Swapping side chains on a nanobody against a sigma-70 region 2 domain protein

The target is an RNA polymerase sigma-70 region 2 domain-containing protein from Telmatocola sphagniphila, and the sequence used may be just one domain of it. Its site is a helical surface where hydrophobic side chains lie among charged ones, many of them acidic.

Target sequence: MLIPMTVPVSIPVLSLEARQQAFVTILPLLETKARFALRDLASPHDREDAVAEVVALAWEHFRQSRPLPASRFIQQIPLFIATVRQRLSSCPV

The binder is a nanobody (VHH) of 113 residues, which starts as: EVQLVESGGGVVQPGGSLRLSCVASRISFRLSLMAWYRQTPGNQRDWLATISSRGTTDYADSVKGRFTVSRDNAKNTVYLQMNSLRPEDTALYYCRDIIRNYWGQGTLVTVSS

Folding the sequences together gives this model.
């Protein structure tokens, strides 16, 4: 039986580096969902920036809590996307 | 086509300071999750700091309070200000675009008395 080389369920304290590594494993899904949800942005540069902001926001939440199972963290992705959309629409006129 | 070029490394005495730069060419640098790592011979690259496009930062405990990451999007540049340097900080320092998984070639920092 292989022991996982990623974040084990039973480890109570992880360094920020170990959490960074765990976050990298979920990045492809996060980026895919964000790109799809933000596809309505006309500028490719604005879309890439918004996706990057979703990733940065998601990292901020992931680093501040104990590592979550992937299925639970996936449920939070729409909230991060909605937050970025709200920030984009709050630009002064 | 994307290149990350680090600079600003050198030799400094313990307690000294250095400022590293990482210039990104021909990318949408407004993209967001840039990081600094360092590596000593025979070891994996160690994460040091991360900065988002909006300036949100994180630091490894080993450098928190001594290192500061910042960015200038107009210049496509990320900086690492390193203060209170110790001999243990001697390493090859890399910047990384985490989302696109691009790495620079590294800049050497040597801290010796």
């Amino acid at each position: 039986m292989l022991i996982p080389m990623t974040v084990p369920v039973s480890i109570p304290v992880l360094s920020l580096e170990a959490r960074q590594q765990a976050f990298v494993t979920i990045l492809p899904l996060l980026e895919t969902k964000a790109r799809f949800a933000l596809r309505d942005l006309a500028s490719p540069h604005d879309r890439e920036d918004a996706v990057a902001e979703v990733v940065a926001l998601a990292w901020e939440h992931f680093r501040q809590s104990r590592p979550l199972p992937a299925s639970r963290f996936i449920q939070q992705i729409p909230l991060f996307i909605a937050t970025v959309r709200q920030r984009l629409s709050s630009c002064p006129v | 086509e994307v290149q990350l070029v680090e600079s600003g490394g050198g030799v400094v005495q313990p307690g000294g300071s250095l400022r590293l730069s990482c210039v990104a060419s021909r990318i949408s640098f407004r993209l967001s999750l840039m990081a600094w790592y360092r590596q000593t011979p025979g070891n994996q690259r160690d994460w040091l700091a991360t900065i988002s496009s909006r300036g949100t930062t994180d630091y490894a405990d080993s450098v928190k309070g001594r290192f500061t990451v910042s960015r200038d999007n107009a210049k496509n540049t990320v900086y690492l200000q390193m203060n209170s340097l110790r001999p243990e900080d001697t390493a090859l320092y890399y910047c990384r675009d985490i989302i696109r998984n691009y790495w620079g070639q590294g800049t050497l920092v040597t801290v010796s008395s």

Residues are numbered sequentially along each chain, not by an antibody scheme. All structures and all verdicts on binding here come from computation, not from experiment.

In the starting model, the binder's CDR1 pairs R30 with target D49 and rests L31 against target E48 and A52. In CDR2, R54 and D58 form salt bridges with target E53 and R63, respectively, while I99 in CDR3 lies against target A52 and V55. Framework W47 covers target L16, E17 and Q20, and its neighbor D46 sits near the like-charged E17. Each step makes one or two swaps in the running best and is compared with it.

Step 1. S52T and R54S, both in CDR2, together rank worse. Binder S52 has no steady contact beforehand, while R54 bridges to target E53 and also lies near the positive target R87. The variant cannot be placed on the target reliably, so its contacts are unknown. Losing the salt bridge is a plausible cause, but the two swaps cannot be separated here.

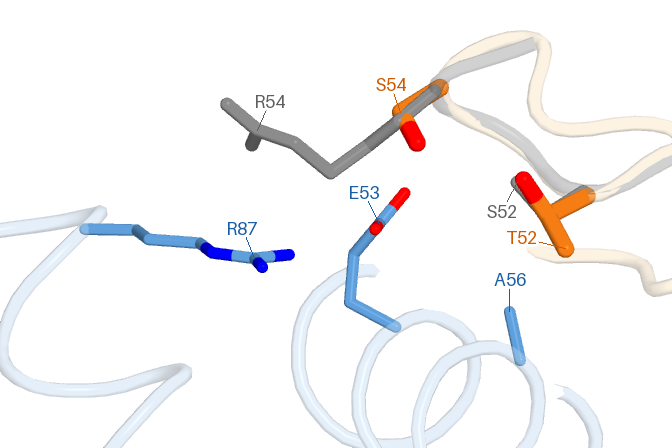
S52T and R54S near target E53, A56 and R87, with the variant laid onto the earlier pose; old side chains are gray, new ones orange and target residues blue. Throughout, dashed lines are the polar contacts of just the one model drawn; some don't hold up in repeat predictions, and the text doesn't count them.

Step 2. S28P in CDR1 is predicted to be damaging. The serine only grazes target H45, and the proline variant has no dependable pose. So faint a contact does not explain the result, though proline may restrict the backbone in a way that unsettles the loop.

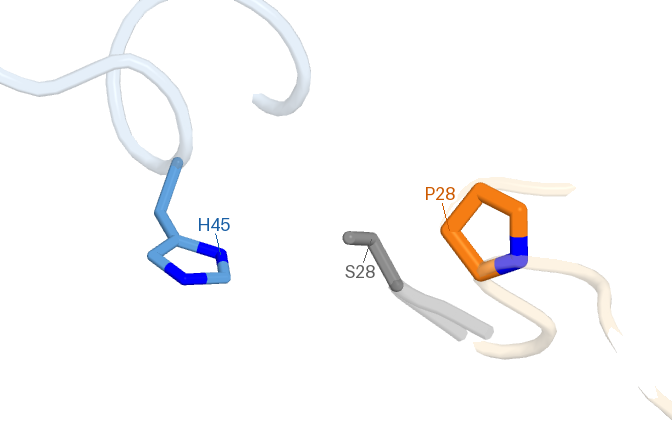
S28P beside target H45.

Step 3. With L33F in CDR1 and T50N in CDR2, the modelled interface improves greatly. Binder L33 hardly reaches target F23, whereas the larger phenylalanine settles against both F23 and W59, a natural setting for an aromatic ring. Binder T50 only brushes target Q20 and W59, whereas asparagine hydrogen-bonds to Q20. Framework Y37 gains a hydrogen bond to Q20 as well. The credit belongs to the pair, and both swaps enter the running best.

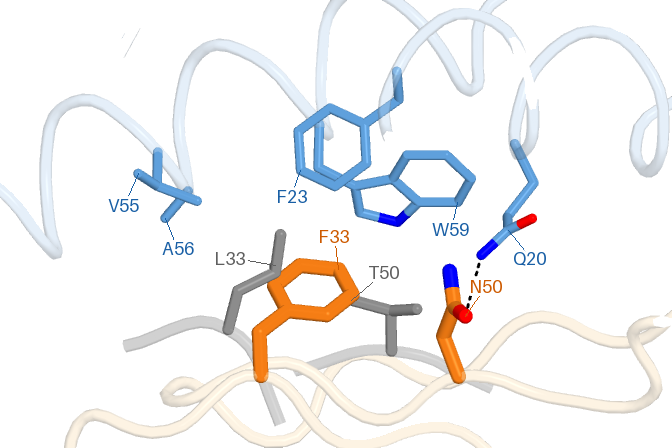
L33F and T50N among target Q20, F23, V55, A56 and W59.

Step 4. N50Y is expected to reduce affinity sharply. The binder's asparagine hydrogen bond to target Q20 is gone, and the tyrosine instead lies against target L16 and R63 and hydrogen-bonds to W59. These contacts belong to a different pose, which suggests that the ring is too bulky for the original arrangement. New contacts are no gain if the whole binder must move to make them.

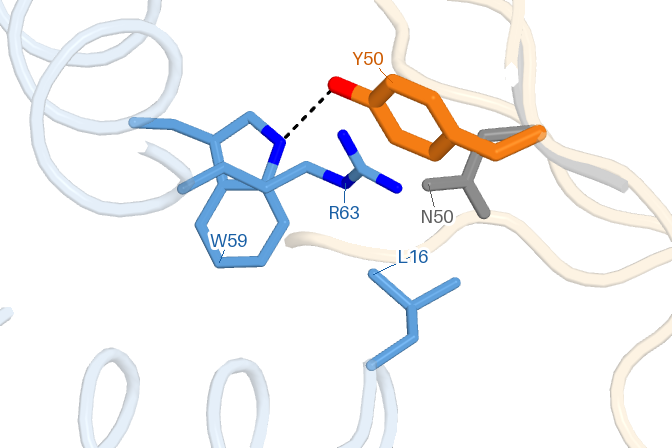
N50Y with target L16, W59 and R63, the old binder laid onto the new pose.

Step 5. R54S on its own gives lower predicted affinity. The binder's arginine reaches target E53 to form a salt bridge, while the short serine manages only a glancing contact with target E60. Binder D58 gains some packing against target R63, but not enough to compensate. The bridge appears to be worth more than any relief from removing a positive charge near target R87.

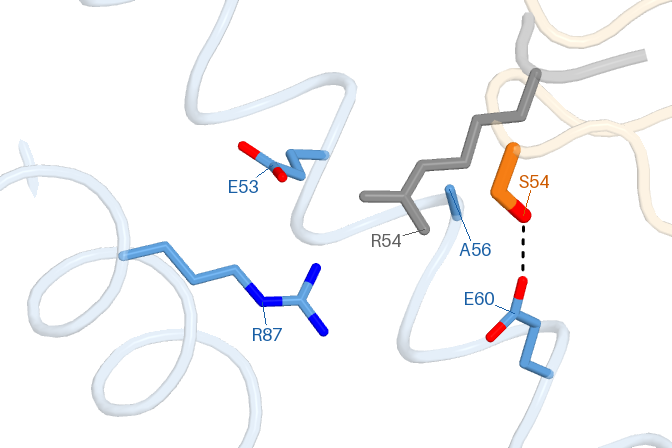
R54S with target E53, A56, E60 and R87.

Step 6. Combining R54S with T56S in CDR2 ranks far worse. Binder position 54 again loses its bridge to target E53, this time keeping no steady contact. T56 rests against target R63, whereas serine, which lacks its methyl group, merely skims target E60. The drop is larger than for R54S alone on the same design, so the threonine probably contributes useful packing.

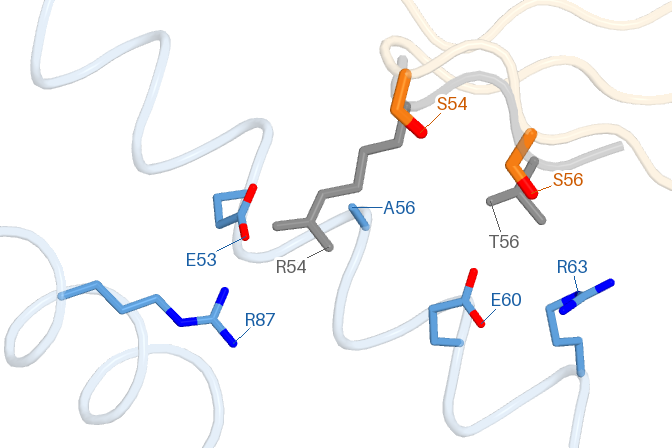
R54S and T56S with target E53, A56, E60, R63 and R87.

Step 7. I99P in CDR3 is predicted to be tolerated, ranking about level with the running best. In the current model the binder's isoleucine touches target E31 and V55, and proline keeps only E31. Elsewhere, binder F33 picks up V55, S52 meets target A56 and S53 hydrogen-bonds to the backbone of target A52, while binder L31 loses target D49. These shifts may roughly cancel. With no clear gain, I99 stays.

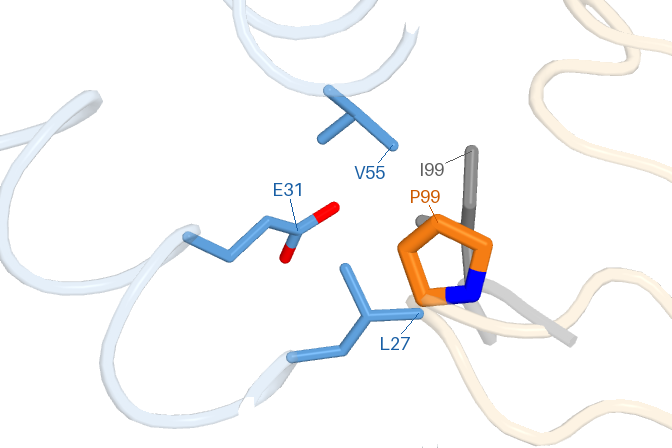
I99P with target L27, E31 and V55.

Step 8. Under D58I in CDR2, the modelled interface deteriorates badly. The binder's aspartate lies against target L16 and W59, hydrogen-bonds to W59 and forms a salt bridge with R63. An isoleucine side chain can make neither polar interaction, and no trustworthy pose emerges for the variant. The position seems to need polar chemistry despite its hydrophobic neighbors.

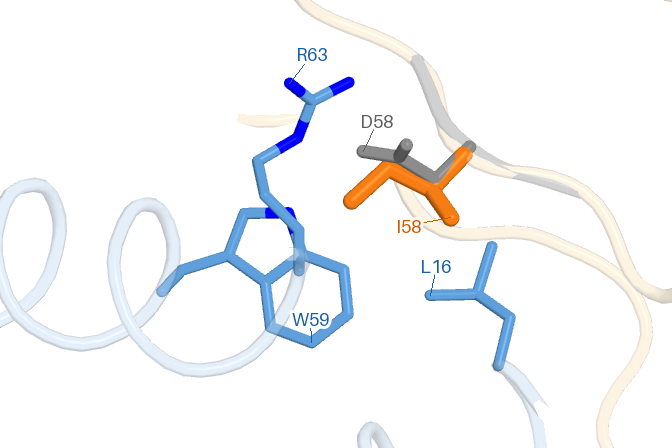
D58I with target L16, W59 and R63, the variant laid onto the earlier pose.

Step 9. Y59E in CDR2 is predicted to be advantageous. Both the binder's old tyrosine and its new glutamate make only marginal contact with target L16, so the contacts do not account for the gain. An indirect effect on the loop or its surface charge is possible. The running best now carries L33F, T50N and Y59E.

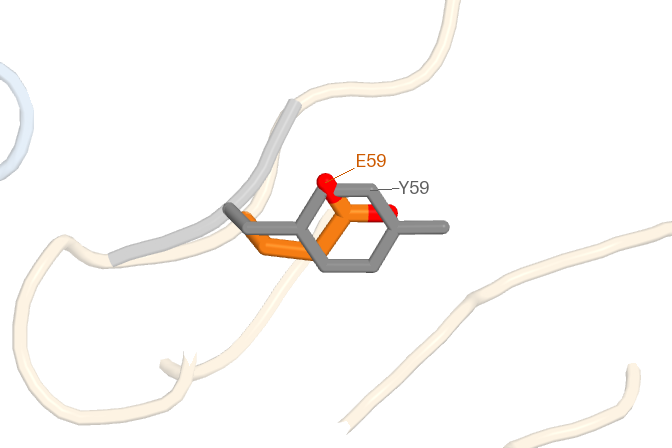
Y59E, with no target residue close enough to be drawn.

Step 10. N50T and T56S together are expected to reduce affinity greatly. Binder position 50 still hydrogen-bonds to target Q20, and position 56 keeps the hydrogen bond to target E60 seen in the running best, but no longer leans on R63. Further off, hydrogen bonds vanish between binder Y37 and target Q20 and between binder D58 and target W59, and binder L31 leaves target D49. Binder F33 gains target V55, and R100 bridges to target E31 while nearing the like-charged R35. Even conservative swaps can apparently disturb a wider network, though neither can be blamed alone.

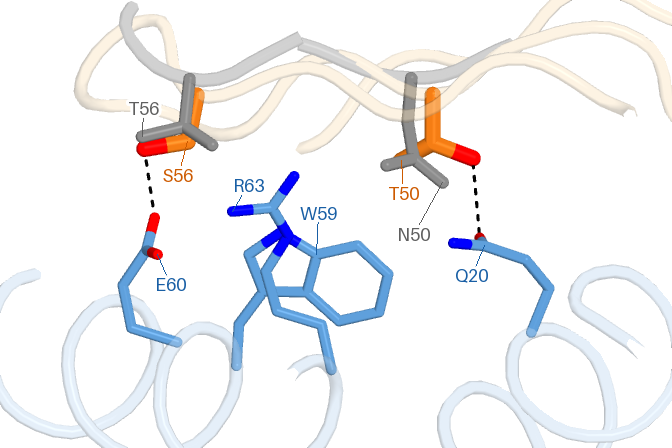
N50T and T56S with target Q20, W59, E60 and R63.

Step 11. With I99R, predicted affinity is higher. The binder's isoleucine here contacts only target V55. Arginine keeps that contact, extends along target A52 and E31, and forms a salt bridge with E31, while neighboring binder I98 shifts from target L27 to V24. A long aliphatic stem with a charged tip suits a hydrophobic patch bordered by an acid, and this seems to outweigh the nearby positive charge of target R35. I99R joins the running best.

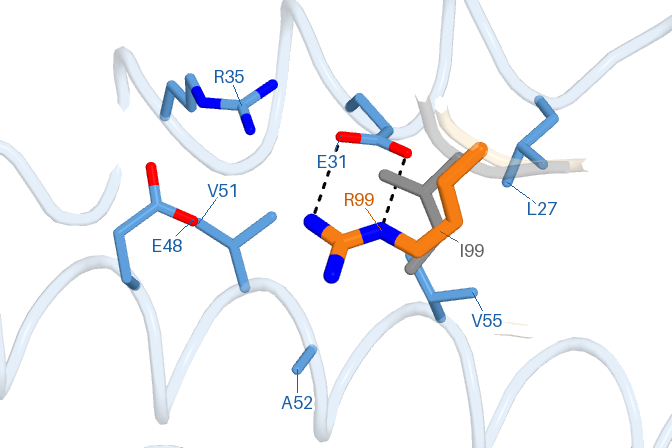
I99R among target L27, E31, R35, A52 and V55.

Step 12. R99S ranks worse. The binder's serine only brushes target L27 and E31, giving up both the salt bridge and the arginine's packing along E31, A52 and V55. This supports the value of reach and charge at this position, without showing which matters more.

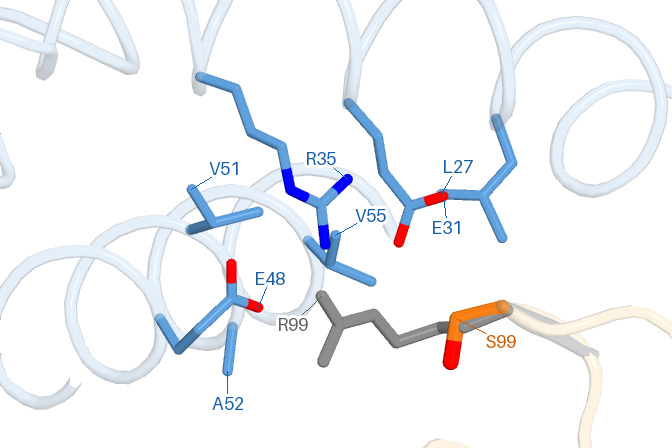
R99S among target L27, E31, R35, A52 and V55.

Step 13. L31M in CDR1 with D58I in CDR2 is predicted to be severely damaging. The binder's methionine meets the same target residues as leucine: E48, D49 and A52. Isoleucine at 58 nestles against target L16, W59 and R63, but the hydrogen bond to W59 and the salt bridge to R63 are lost. Added packing of binder N50 with target W59, and of binder R99 with target L27, does not make up for it. Step 8 makes D58I the likelier cause, and the effect of L31M alone remains unknown.

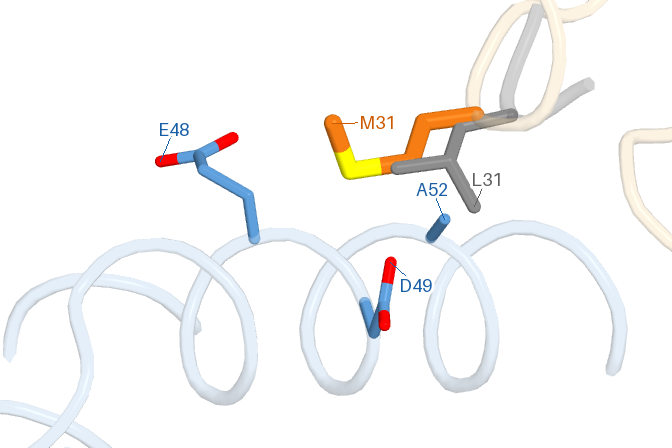
L31M with target E48, D49 and A52.

Step 14. Predicted affinity is lower with T56M and D58A. Binder T56 hydrogen-bonds to target E60 and lies against R63, whereas methionine offers only packing against E60. Alanine at 58 scarcely reaches target L16, W59 and R63, and has none of the aspartate's polar bonds. Both swaps strip polar interactions from the same patch, so either could contribute.

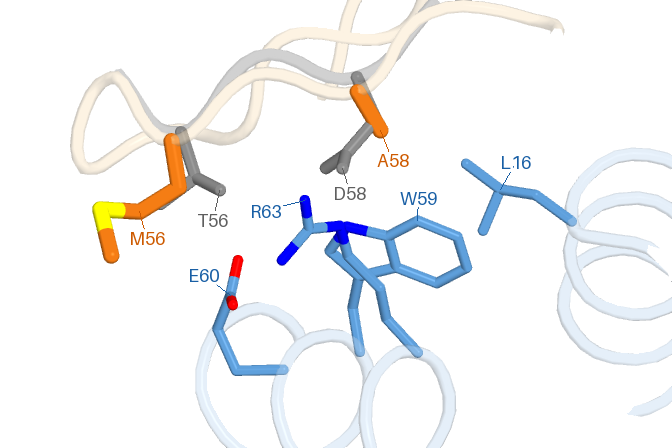
T56M and D58A with target L16, W59, E60 and R63.

Step 15. F33L together with D58R ranks much worse. The first swap removes the binder's ring from target F23 and W59, and the second replaces the acidic partner of target R63 with another positive charge. The variant's placement is too uncertain for new contacts to be read. Poorer aromatic packing and charge repulsion are both reasonable explanations.

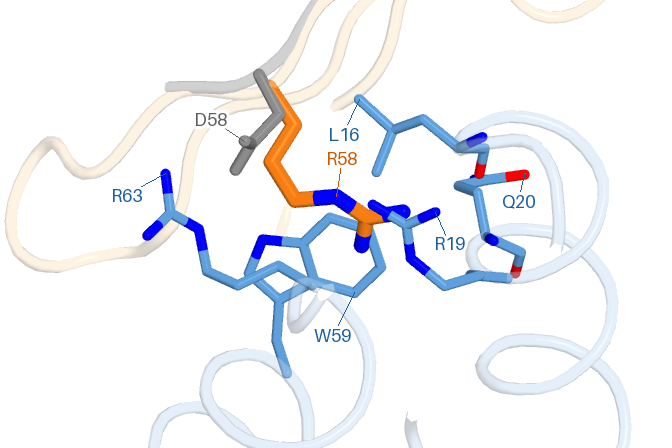
D58R with target L16, R19, Q20, W59 and R63, the variant laid onto the earlier pose.

Step 16. The modelled interface deteriorates steeply with I98S and R99K in CDR3. Beforehand, binder I98 rests on target V24, and R99 spans target E31, A52 and V55. Afterwards there is no credible pose. Serine gives up hydrophobic bulk, and lysine keeps the charge but lacks arginine's broad, flat tip. The pair cannot tell us whether lysine alone would serve.

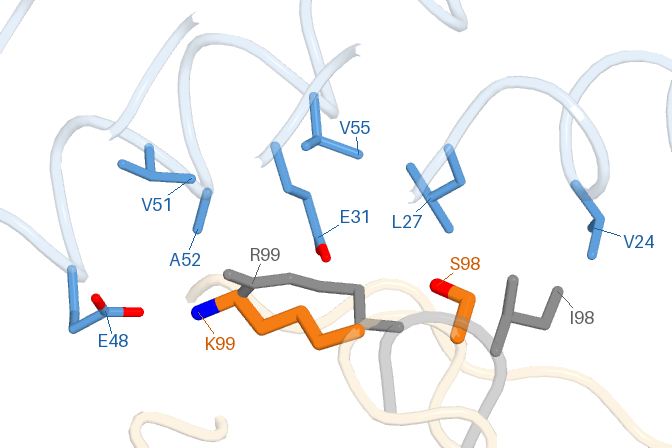
I98S and R99K with target V24, L27, E31, A52 and V55.

Step 17. D58V is expected to reduce affinity. The binder's valine fits against target L16, W59 and R63, but cannot reproduce the aspartate's hydrogen bond to W59 or its salt bridge to R63. Binder T56 also loses its packing with R63. As with isoleucine, hydrophobic contact seems a poor substitute for these polar bonds.

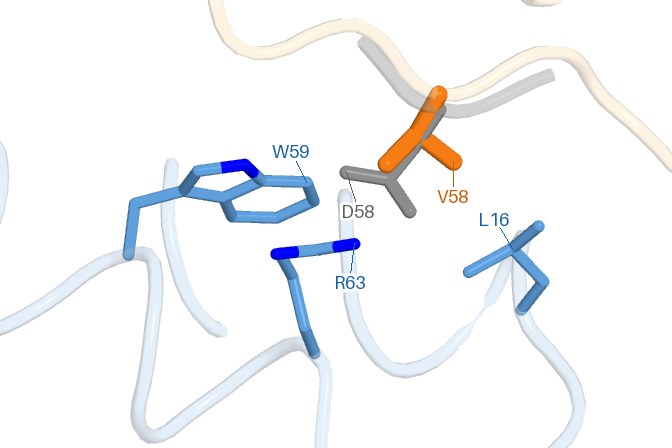
D58V with target L16, W59 and R63.

The best design overall is the one from step 11, carrying L33F, T50N, Y59E and I99R. It ranks far better than the start, and its interface is predicted with confidence.

Final sequence: EVQLVESGGGVVQPGGSLRLSCVASRISFRLSFMAWYRQTPGNQRDWLANISSRGTTDEADSVKGRFTVSRDNAKNTVYLQMNSLRPEDTALYYCRDIRRNYWGQGTLVTVSS

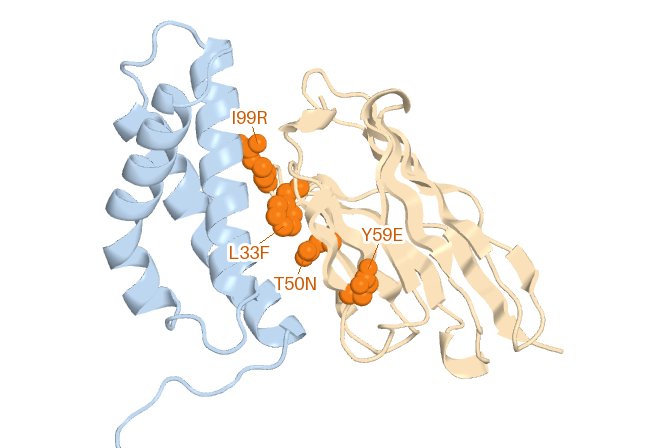
The whole final complex, with the target pale blue, the binder pale orange and the side chains that differ from the start as orange spheres.

For this target, the predictions favor a binder that combines aromatic packing with well-matched polar bonds. Phenylalanine at binder position 33 covers target F23 and W59, and asparagine at 50 joins binder Y37 in hydrogen-bonding to target Q20, although the two swaps are only shown to help as a pair. CDR2 does best with arginine at 54 for target E53, threonine at 56 for target E60 and R63, and aspartate at 58 for target W59 and R63. Glutamate at binder 59 is favored for reasons the contacts leave open. In CDR3, arginine at 99 crosses target A52 and V55 to reach E31, beside binder I98 on target V24. Binder R30, L31 and W47 also line the interface, but none is tested on its own.

The predictions argue against a bulky ring at binder position 50, proline at 28, and trimming positions 54, 56 or 99 to serine. Most consistently, they argue against replacing binder D58: every variant lacking it ranks worse, even when the new side chain fits snugly against the target.